A protein surface that mixes hydrophobic and acidic side chains poses a double problem: a binder must cover the nonpolar groups while leaving the carboxylates either water or a suitable partner. The site considered here, on a SUF system FeS cluster assembly protein from the Terrabacteria group, is such a surface, and the binder is a helical miniprotein of 94 residues. All structures and shifts in binding described here are computed, not measured.

Target sequence: MDLKTLYRSVIMDHYKNPKNKGLINDDSYLTVHLNNPTCGDDLIVQLLIKDSKIIDLKQQGKGCSICCASASVASELLKNKDIFEAKELIQTFYDMLTGEEIKDKSVLEDALAFEGVGQFPARIKCATLAWKAYEKGLNPLEGEQNNE

Starting binder: DIFAYIEFVIEEGKLDEAQKEEILRQLRRFPFRWRVALVQLIELAEGARTPEERALAEEMYELFREAAERGVQPDTERVERLVEEAERRARRRQ

The predicted pose of the binder on its target:
């Protein structure tokens, strides 16, 4: 029994039973759409932010199992967090995948299961897509200036 | 009971695949960091080669058993220290 077995189990559980999946038709939610053309991942996330706190997160998308599982994990970890704490968690997740030094990995909870993905540069984009989408939504009001 | 599996490993050392799957199922009731620590305990106990490694596995086991008897979570700092010690010893053998 090793940690690789545990991590694979966590990823598969999130892929098969995703958290916060499904979009809401509610104008109070901020919607962010990102894709990764290299691997075909396509993801929409929604954020409800009130008084600098993340009240709710939604996610819906298609792609590889890593992208789908990571979206589920990100939505679970970041929900109900203060936006400053959420940004710190997102940066900690990026640092884990790029091999940067991290003082306390345990704050990542289930996201720690993605630690081994950092050895595969092509998969890092899959693992980070949802986190980038949520991060874009957390840059309040100024992050959504791309009007067509 | 996950503690019965851990006692078995400490004494006899090897799990089969069916036992591993059952352990993973039982671990889902624990917070993630405890799942990590319990898996590391099992790995250490399965691979223990020295009296020091076996004593470390026994110390980790007692920490979780004591917490379970009181109906509380194990002491986080002690768990983290034991996990770090286990990782350090494993690296030295390589």
């Amino acid at each position: 029994m090793d940690l690789k077995t545990l991590y694979r189990s966590v990823i598969m559980d999130h892929y098969k039973n995703p958290k916060n999946k499904g979009l809401i038709n509610d104008d109070s939610y901020l919607t962010v759409h990102l894709n990764n053309p290299t691997c075909g991942d396509d993801l929409i996330v929604q954020l409800l932010i009130k008084d600098s706190k993340i009240i709710d997160l939604k996610q819906q998308g298609k792609g590889c199992s890593i992208c789908c599982a990571s979206a589920s994990v990100a939505s679970e970890l970041l929900k109900n967090k203060d936006i400053f704490e959420a940004k710190e968690l997102i940066q900690t997740f990026y640092d884990m995948l790029t091999g940067e030094e991290i003082k306390d990995k345990s704050v990542l909870e289930d996201a720690l299961a993605f630690e081994g993905v950092g050895q595969f540069p092509a998969r890092i984009k899959c693992a980070t897509l949802a986190w980038k989408a949520y991060e874009k939504g957390l840059n309040p009001l100024e992050g959504e200036q791309n009007n067509e | 009971d996950i503690f019965a599996y851990i006692e078995f490993v400490i004494e006899e050392g090897k799990l089969d695949e069916a036992q591993k799957e059952e352990i993973l199922r039982q671990l889902r009731r624990f917070p993630f960091r405890w799942r990590v620590a319990l898996v590391q305990l099992i790995e250490l106990a399965e691979g223990a080669r020295t009296p020091e490694e076996r004593a470390l596995a026994e110390e980790m086991y007692e920490l979780f058993r004591e917490a379970a008897e009181r109906g509380v979570q194990p002491d986080t700092e002690r768990v983290e220290r034991l996990v770090e010690e286990a990782e350090r010893r494993a690296r030295r053998r390589q």

In the starting model, binder helices 2 and 3 lie against the target's N-terminal segment, from M1 to D13, and helix 3 also reaches target E109, D110 and L112. Each step makes changes to the reference, the best design so far, and is judged against it.

## Step 1: K20F/E62R

Introduced into the binder, K20F/E62R gives a lower predicted affinity. Binder K20, in helix 2, rests against target M1, whereas E62, in helix 4, has no steady target contact. A phenyl ring might seem a good neighbor for methionine, but the variant cannot be placed reliably on the target, and neither change can be singled out. The starting design remains the reference.

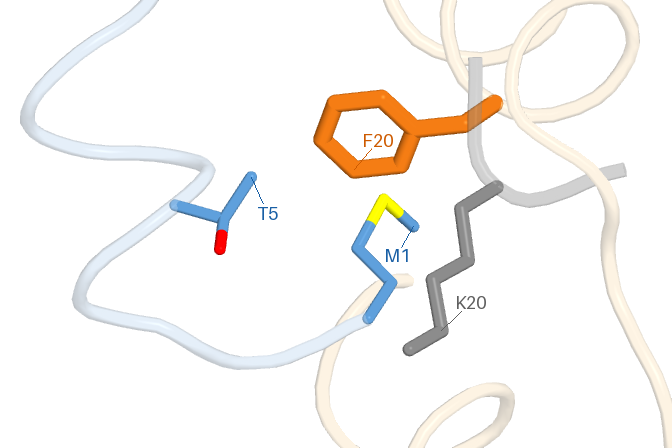
K20F beside target M1 and T5, with the old side chain in gray, the new one in orange and target residues in blue. Dashes in these pictures mark polar contacts in a single prediction; the discussion ignores those that don't recur across predictions.

## Step 2: F32N/R33K/Q40V

The F32N/R33K/Q40V variant is expected to bind the target less well. In binder helix 3, F32 lies against target Y7, E109, D110 and L112, while R33 and Q40 only graze target S106 and L3, respectively. The variant's position is uncertain, but trading a broad nonpolar ring for a small amide plausibly leaves Y7 and L112 poorly covered. The changes are dropped.

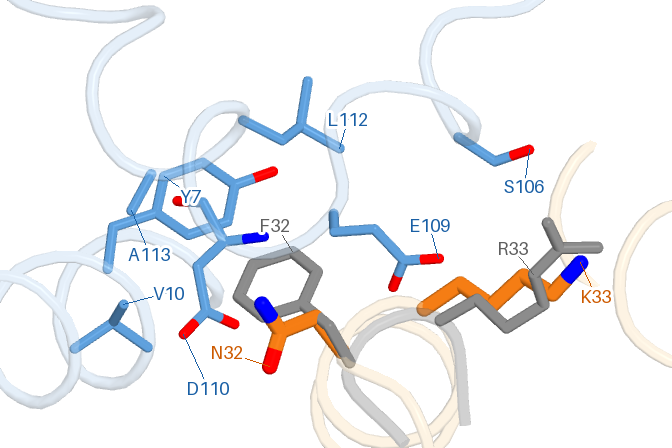
F32N/R33K laid onto the reference pose, near target Y7, S106, E109, D110 and L112.

## Step 3: R28H/E46L

If R28H/E46L is applied, predicted binding goes down. Binder R28 forms a salt bridge with target D13, and binder E46 hydrogen-bonds to the backbone of target M1. Histidine is shorter than arginine and mostly neutral, and a leucine side chain cannot hydrogen-bond. Both links are probably lost, although no dependable model of the complex confirms this. The reference stands.

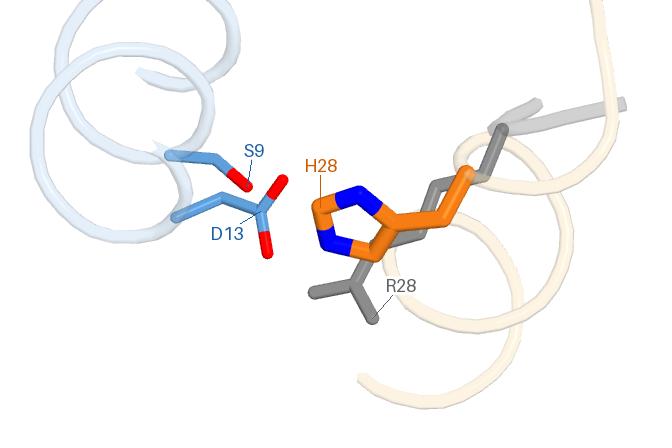
R28H with target S9 and D13.

## Step 4: R35A/V36D/V39D

The binder is changed by R35A/V36D/V39D, and modelled binding is impaired. In the reference, R35 lies along target L6 and pairs with D110, V36 touches target L3, and V39 nestles among target M1, D2, L3 and L6. No clear binding mode emerges for the variant, which is discarded. Alanine cannot supply the salt bridge, and the aspartates would bring charge against leucines, where shedding water is costly.

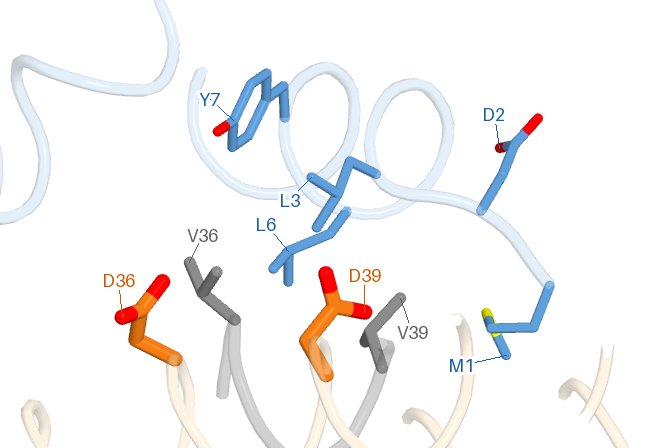
V36D/V39D superimposed on the reference pose, with target M1, D2, L3, L6 and Y7.

## Step 5: V36M/I42E/E80R

V36M/I42E/E80R, compared with the reference, is predicted to reduce affinity. Binder V36 and I42 make nonpolar contacts with target L3 and M1, respectively; E80, in helix 5, has no lasting partner on the target. Methionine may crowd L3, and glutamate is a poor match for the side chain of M1, but without a trustworthy pose these remain inferences. Nothing is kept.

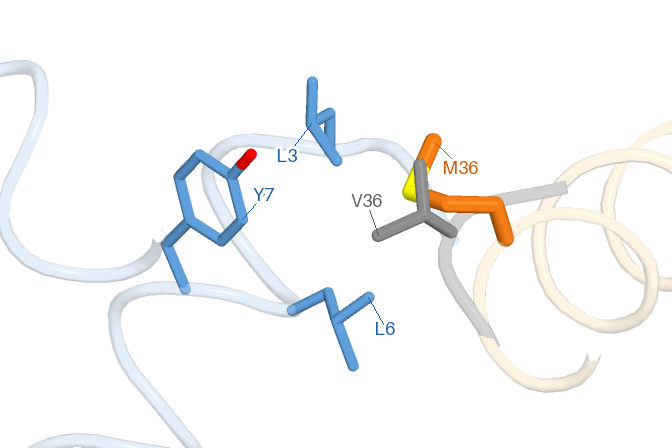
V36M near target L3, L6 and Y7.

## Step 6: I2L/K20E/F32M

Given I2L/K20E/F32M, the expectation is greatly improved binding. Binder M32 retains the contacts of F32 with target Y7, E109 and D110, and reaches L6 and V10 in place of L112. Its flexible chain may follow this surface better than a rigid ring does. Binder E20 still rests on target M1 and adds a hydrogen bond to its backbone, while position 2 makes no steady contact in either form. The credit cannot be divided, and all three changes enter the new reference.

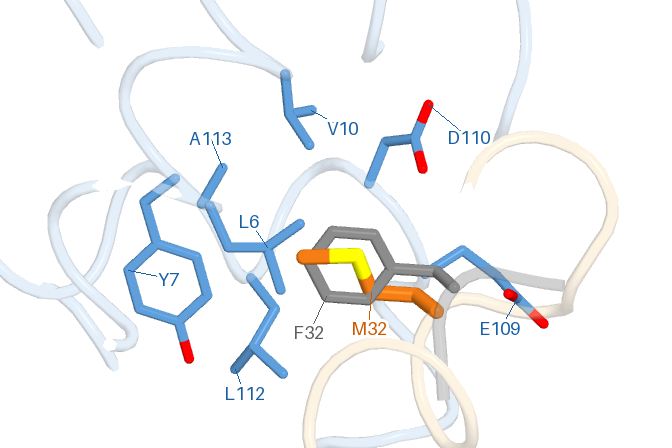
F32M among target L6, Y7, V10, E109, D110 and L112.

## Step 7: Y5L/P51A

Introducing Y5L/P51A leaves computed affinity about the same. Neither binder position 5, in helix 1, nor position 51, in helix 4, engages the target steadily before or after, which is consistent with a neutral result. The reference keeps Y5 and P51.

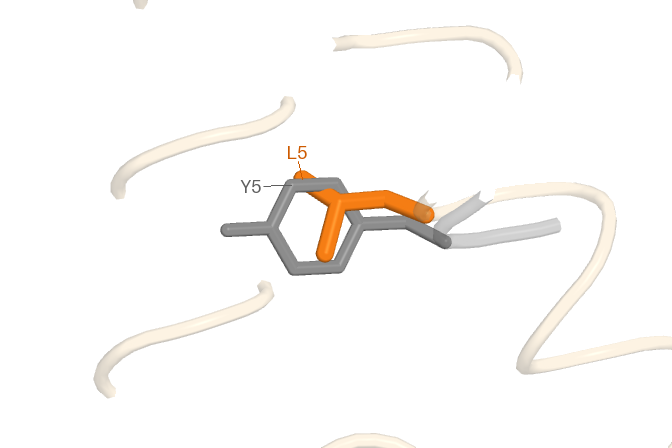
Y5L, with no target residue close enough to be drawn.

## Step 8: M32F/E62R/F64L

The M32F/E62R/F64L variant is predicted to bind far worse. The restored phenylalanine touches target Y7, V10, E109, D110 and L112 but gives up L6, and binder V36 loses its contact with target L3. Positions 62 and 64, in binder helix 4, stay out of the interface. The ring may seat helix 3 less snugly, though F64L could also disturb the binder's own packing. The variant is set aside.

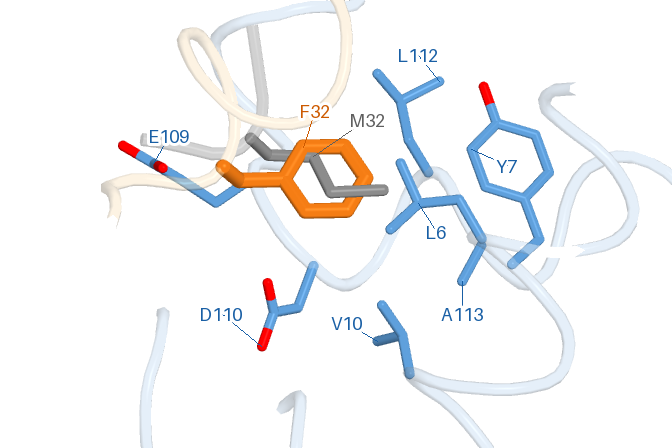
M32F with target L6, Y7, V10, E109, D110 and L112.

## Step 9: E7R/P31S/M32F

If E7R/P31S/M32F is applied, modelled binding falls sharply. Binder F32 now meets only target E109, D110 and L112, abandoning the L6, Y7 and V10 surface that methionine covers. Binder positions 7 and 31 have no steady target contact in either design. Two large losses now share M32F, which points to a preference for methionine without isolating it. The reference is unchanged.

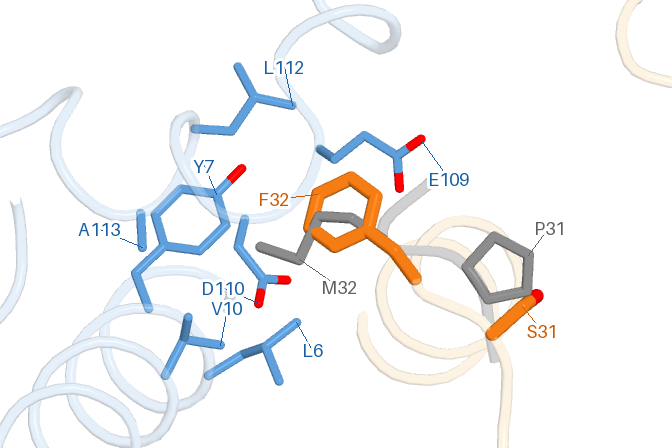
P31S/M32F near target L6, Y7, V10, E109, D110 and L112.

## Step 10: R28Q/R35H/E43N

The binder receives R28Q/R35H/E43N, and what follows is a severe impairment of predicted binding. In the reference, R28 and R35 pair with target D13 and D110, and E43 lies against target D2. Glutamine and histidine lack the reach and dependable charge of arginine, so the loss of both salt bridges is a likely cause. The variant has no reliable placement and is not retained.

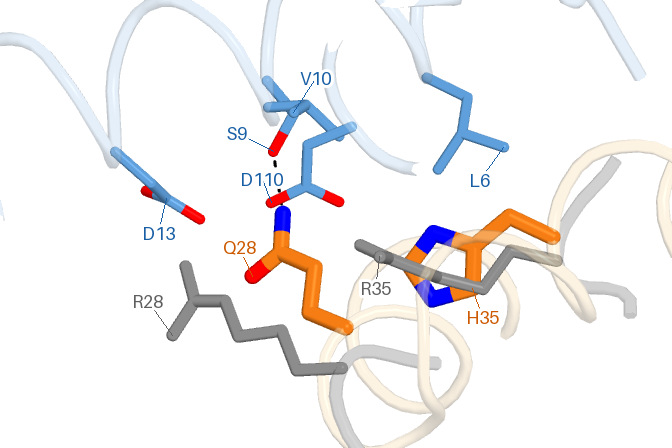
R28Q/R35H with target L6, S9, V10, D13 and D110.

## Step 11: Y5L/V72E/V83R

Relative to the reference, Y5L/V72E/V83R is predicted to enhance affinity. These binder residues lie in helix 1, a loop and helix 5, and none holds a target contact before or after, so their contacts do not explain the gain. Y5L is also part of the neutral pair in step 7, which hints that the new charges or the combination matter. This variant becomes the reference.

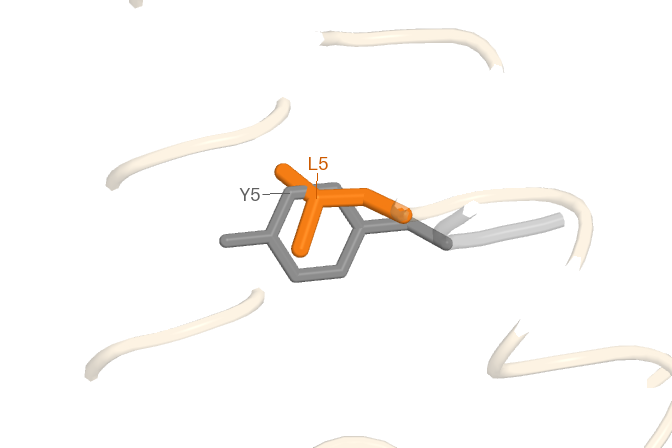
Y5L, shown with no target residue nearby.

## Step 12: V36M/E43W

With V36M/E43W, binding is expected to be greatly diminished. Binder V36 touches target L3, and E43 sits close to the like charge of target D2. Removing that repulsion might seem helpful, yet the variant finds no well-defined pose and is dropped. Both replacements are larger, and this face of helix 3 may lack the room. V36M also accompanies the loss in step 5, but is alone in neither case.

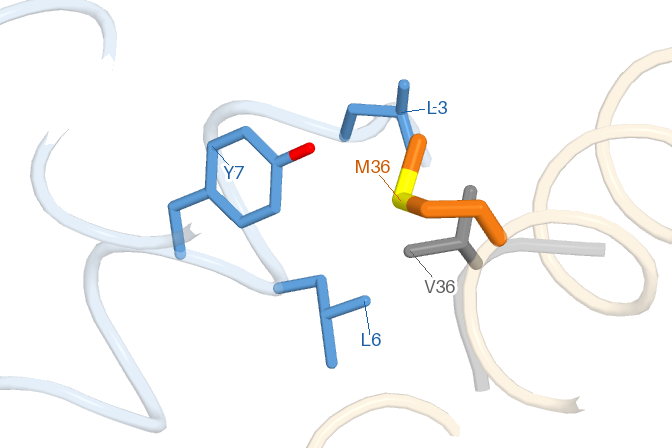
V36M laid onto the reference pose, beside target L3, L6 and Y7.

## Step 13: M32K/V39Y

Built into the binder, M32K/V39Y gives a much lower computed affinity. In the current reference, M32 spans target L6, Y7, V10, E109, D110 and L112, and V39 fits among target M1, D2, L3 and L6. Lysine could favor the acidic residues but would carry charge onto the nonpolar ones, and tyrosine is probably too large for the valine's space. The new contacts are uncertain, and the reference holds.

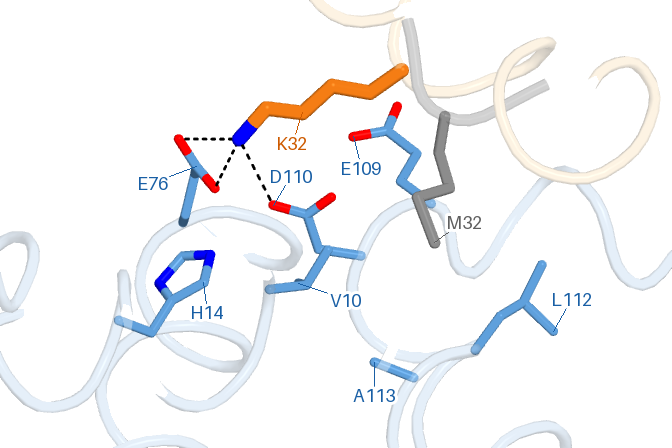
M32K with target V10, H14, E76, E109, D110 and L112.

## Step 14: R28L/R35Y/V36A

The R28L/R35Y/V36A variant binds far less well in the prediction. Leucine and tyrosine offer nonpolar surface but cannot replace the arginines' salt bridges to target D13 and D110, and alanine offers target L3 less cover than valine. Although the complex cannot be modelled with confidence, the result agrees with step 10 in suggesting that these charge pairs matter. None of the changes is kept.

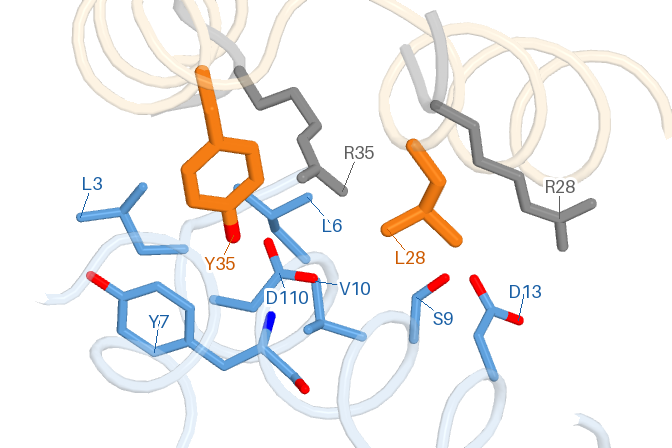
R28L/R35Y superimposed on the reference pose, near target L6, S9, V10, D13 and D110.

## Step 15: M32F/R35E/E43Q

If M32F/R35E/E43Q is applied, expected binding drops steeply. Glutamate at binder position 35 would face target D110 with a like charge, turning attraction into repulsion, and phenylalanine again displaces the methionine that covers target L6, Y7 and V10. Any relief from neutralizing binder E43 beside target D2 appears to be outweighed. The variant's pose is unresolved, and the reference stays.

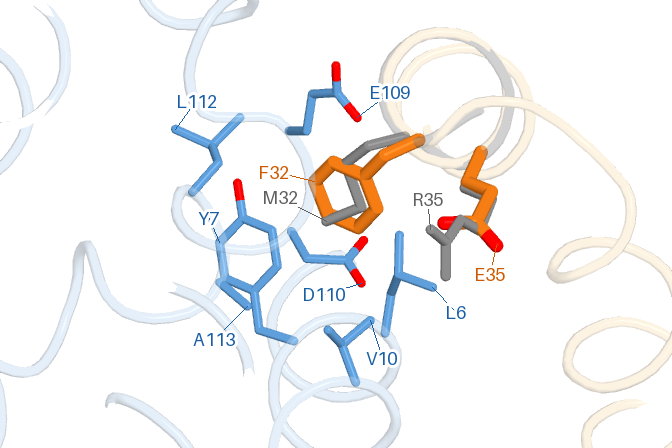
M32F/R35E with target L6, Y7, V10, E109, D110 and L112.

## Step 16: I10V/P31S

The binder is changed by I10V/P31S, and the predicted result is stronger binding. Neither position 10, in helix 1, nor position 31, in the loop before helix 3, contacts the target steadily in either design. Binder E20 even loses its hydrogen bond to target M1, and M32 its contact with target D110, so the contacts do not account for the gain. Serine may let the loop relax, but that is conjecture. Both changes are carried forward.

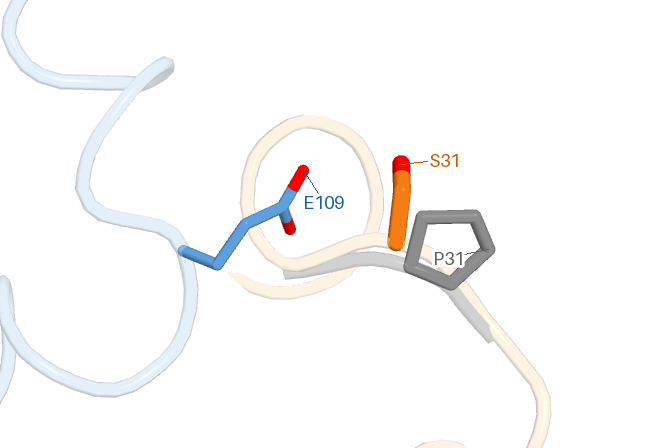
P31S near target E109.

## The resulting design

The best design is that of step 16. It carries I2L/Y5L/I10V/K20E/P31S/F32M/V72E/V83R, has a confidently modelled interface, and is predicted to bind far better than the starting design.

Final binder: DLFALIEFVVEEGKLDEAQEEEILRQLRRFSMRWRVALVQLIELAEGARTPEERALAEEMYELFREAAERGEQPDTERVERLREEAERRARRRQ

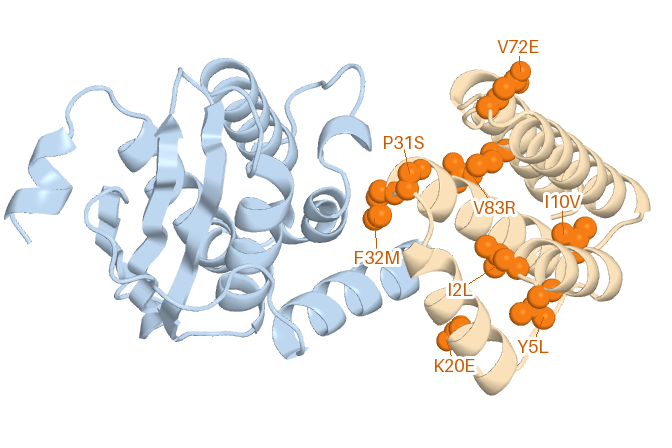
The final complex, with the target in pale blue, the binder in pale orange and side chains that differ from the start as orange spheres.

The predictions favor a nonpolar binder face with charged partners around it. Binder I23, L24 and I42 cover target M1, with L24 also reaching L6 and S9. The compact V36 and V39, joined by Q40, meet target L3, and V39 extends to M1, D2 and L6. At position 32 the favored side chain is flexible and nonpolar: methionine, which in the final model lies against target Y7, E109 and L112.

Among the polar residues, the favored designs keep arginines at binder positions 28 and 35 for target D13 and D110, and E46 as a hydrogen-bond acceptor for the backbone of target M1. Binder E20 also rests on M1, although its hydrogen bond appears dispensable, and E43 is tolerated beside target D2.

Because the changes come in groups, each preference is an inference. Taken together, the predictions argue against charge or added bulk at binder positions 36 and 39, charge at 42, an aromatic, polar or charged residue at 32, and the removal of either arginine. With that face preserved, changes outside the interface can still improve predicted binding.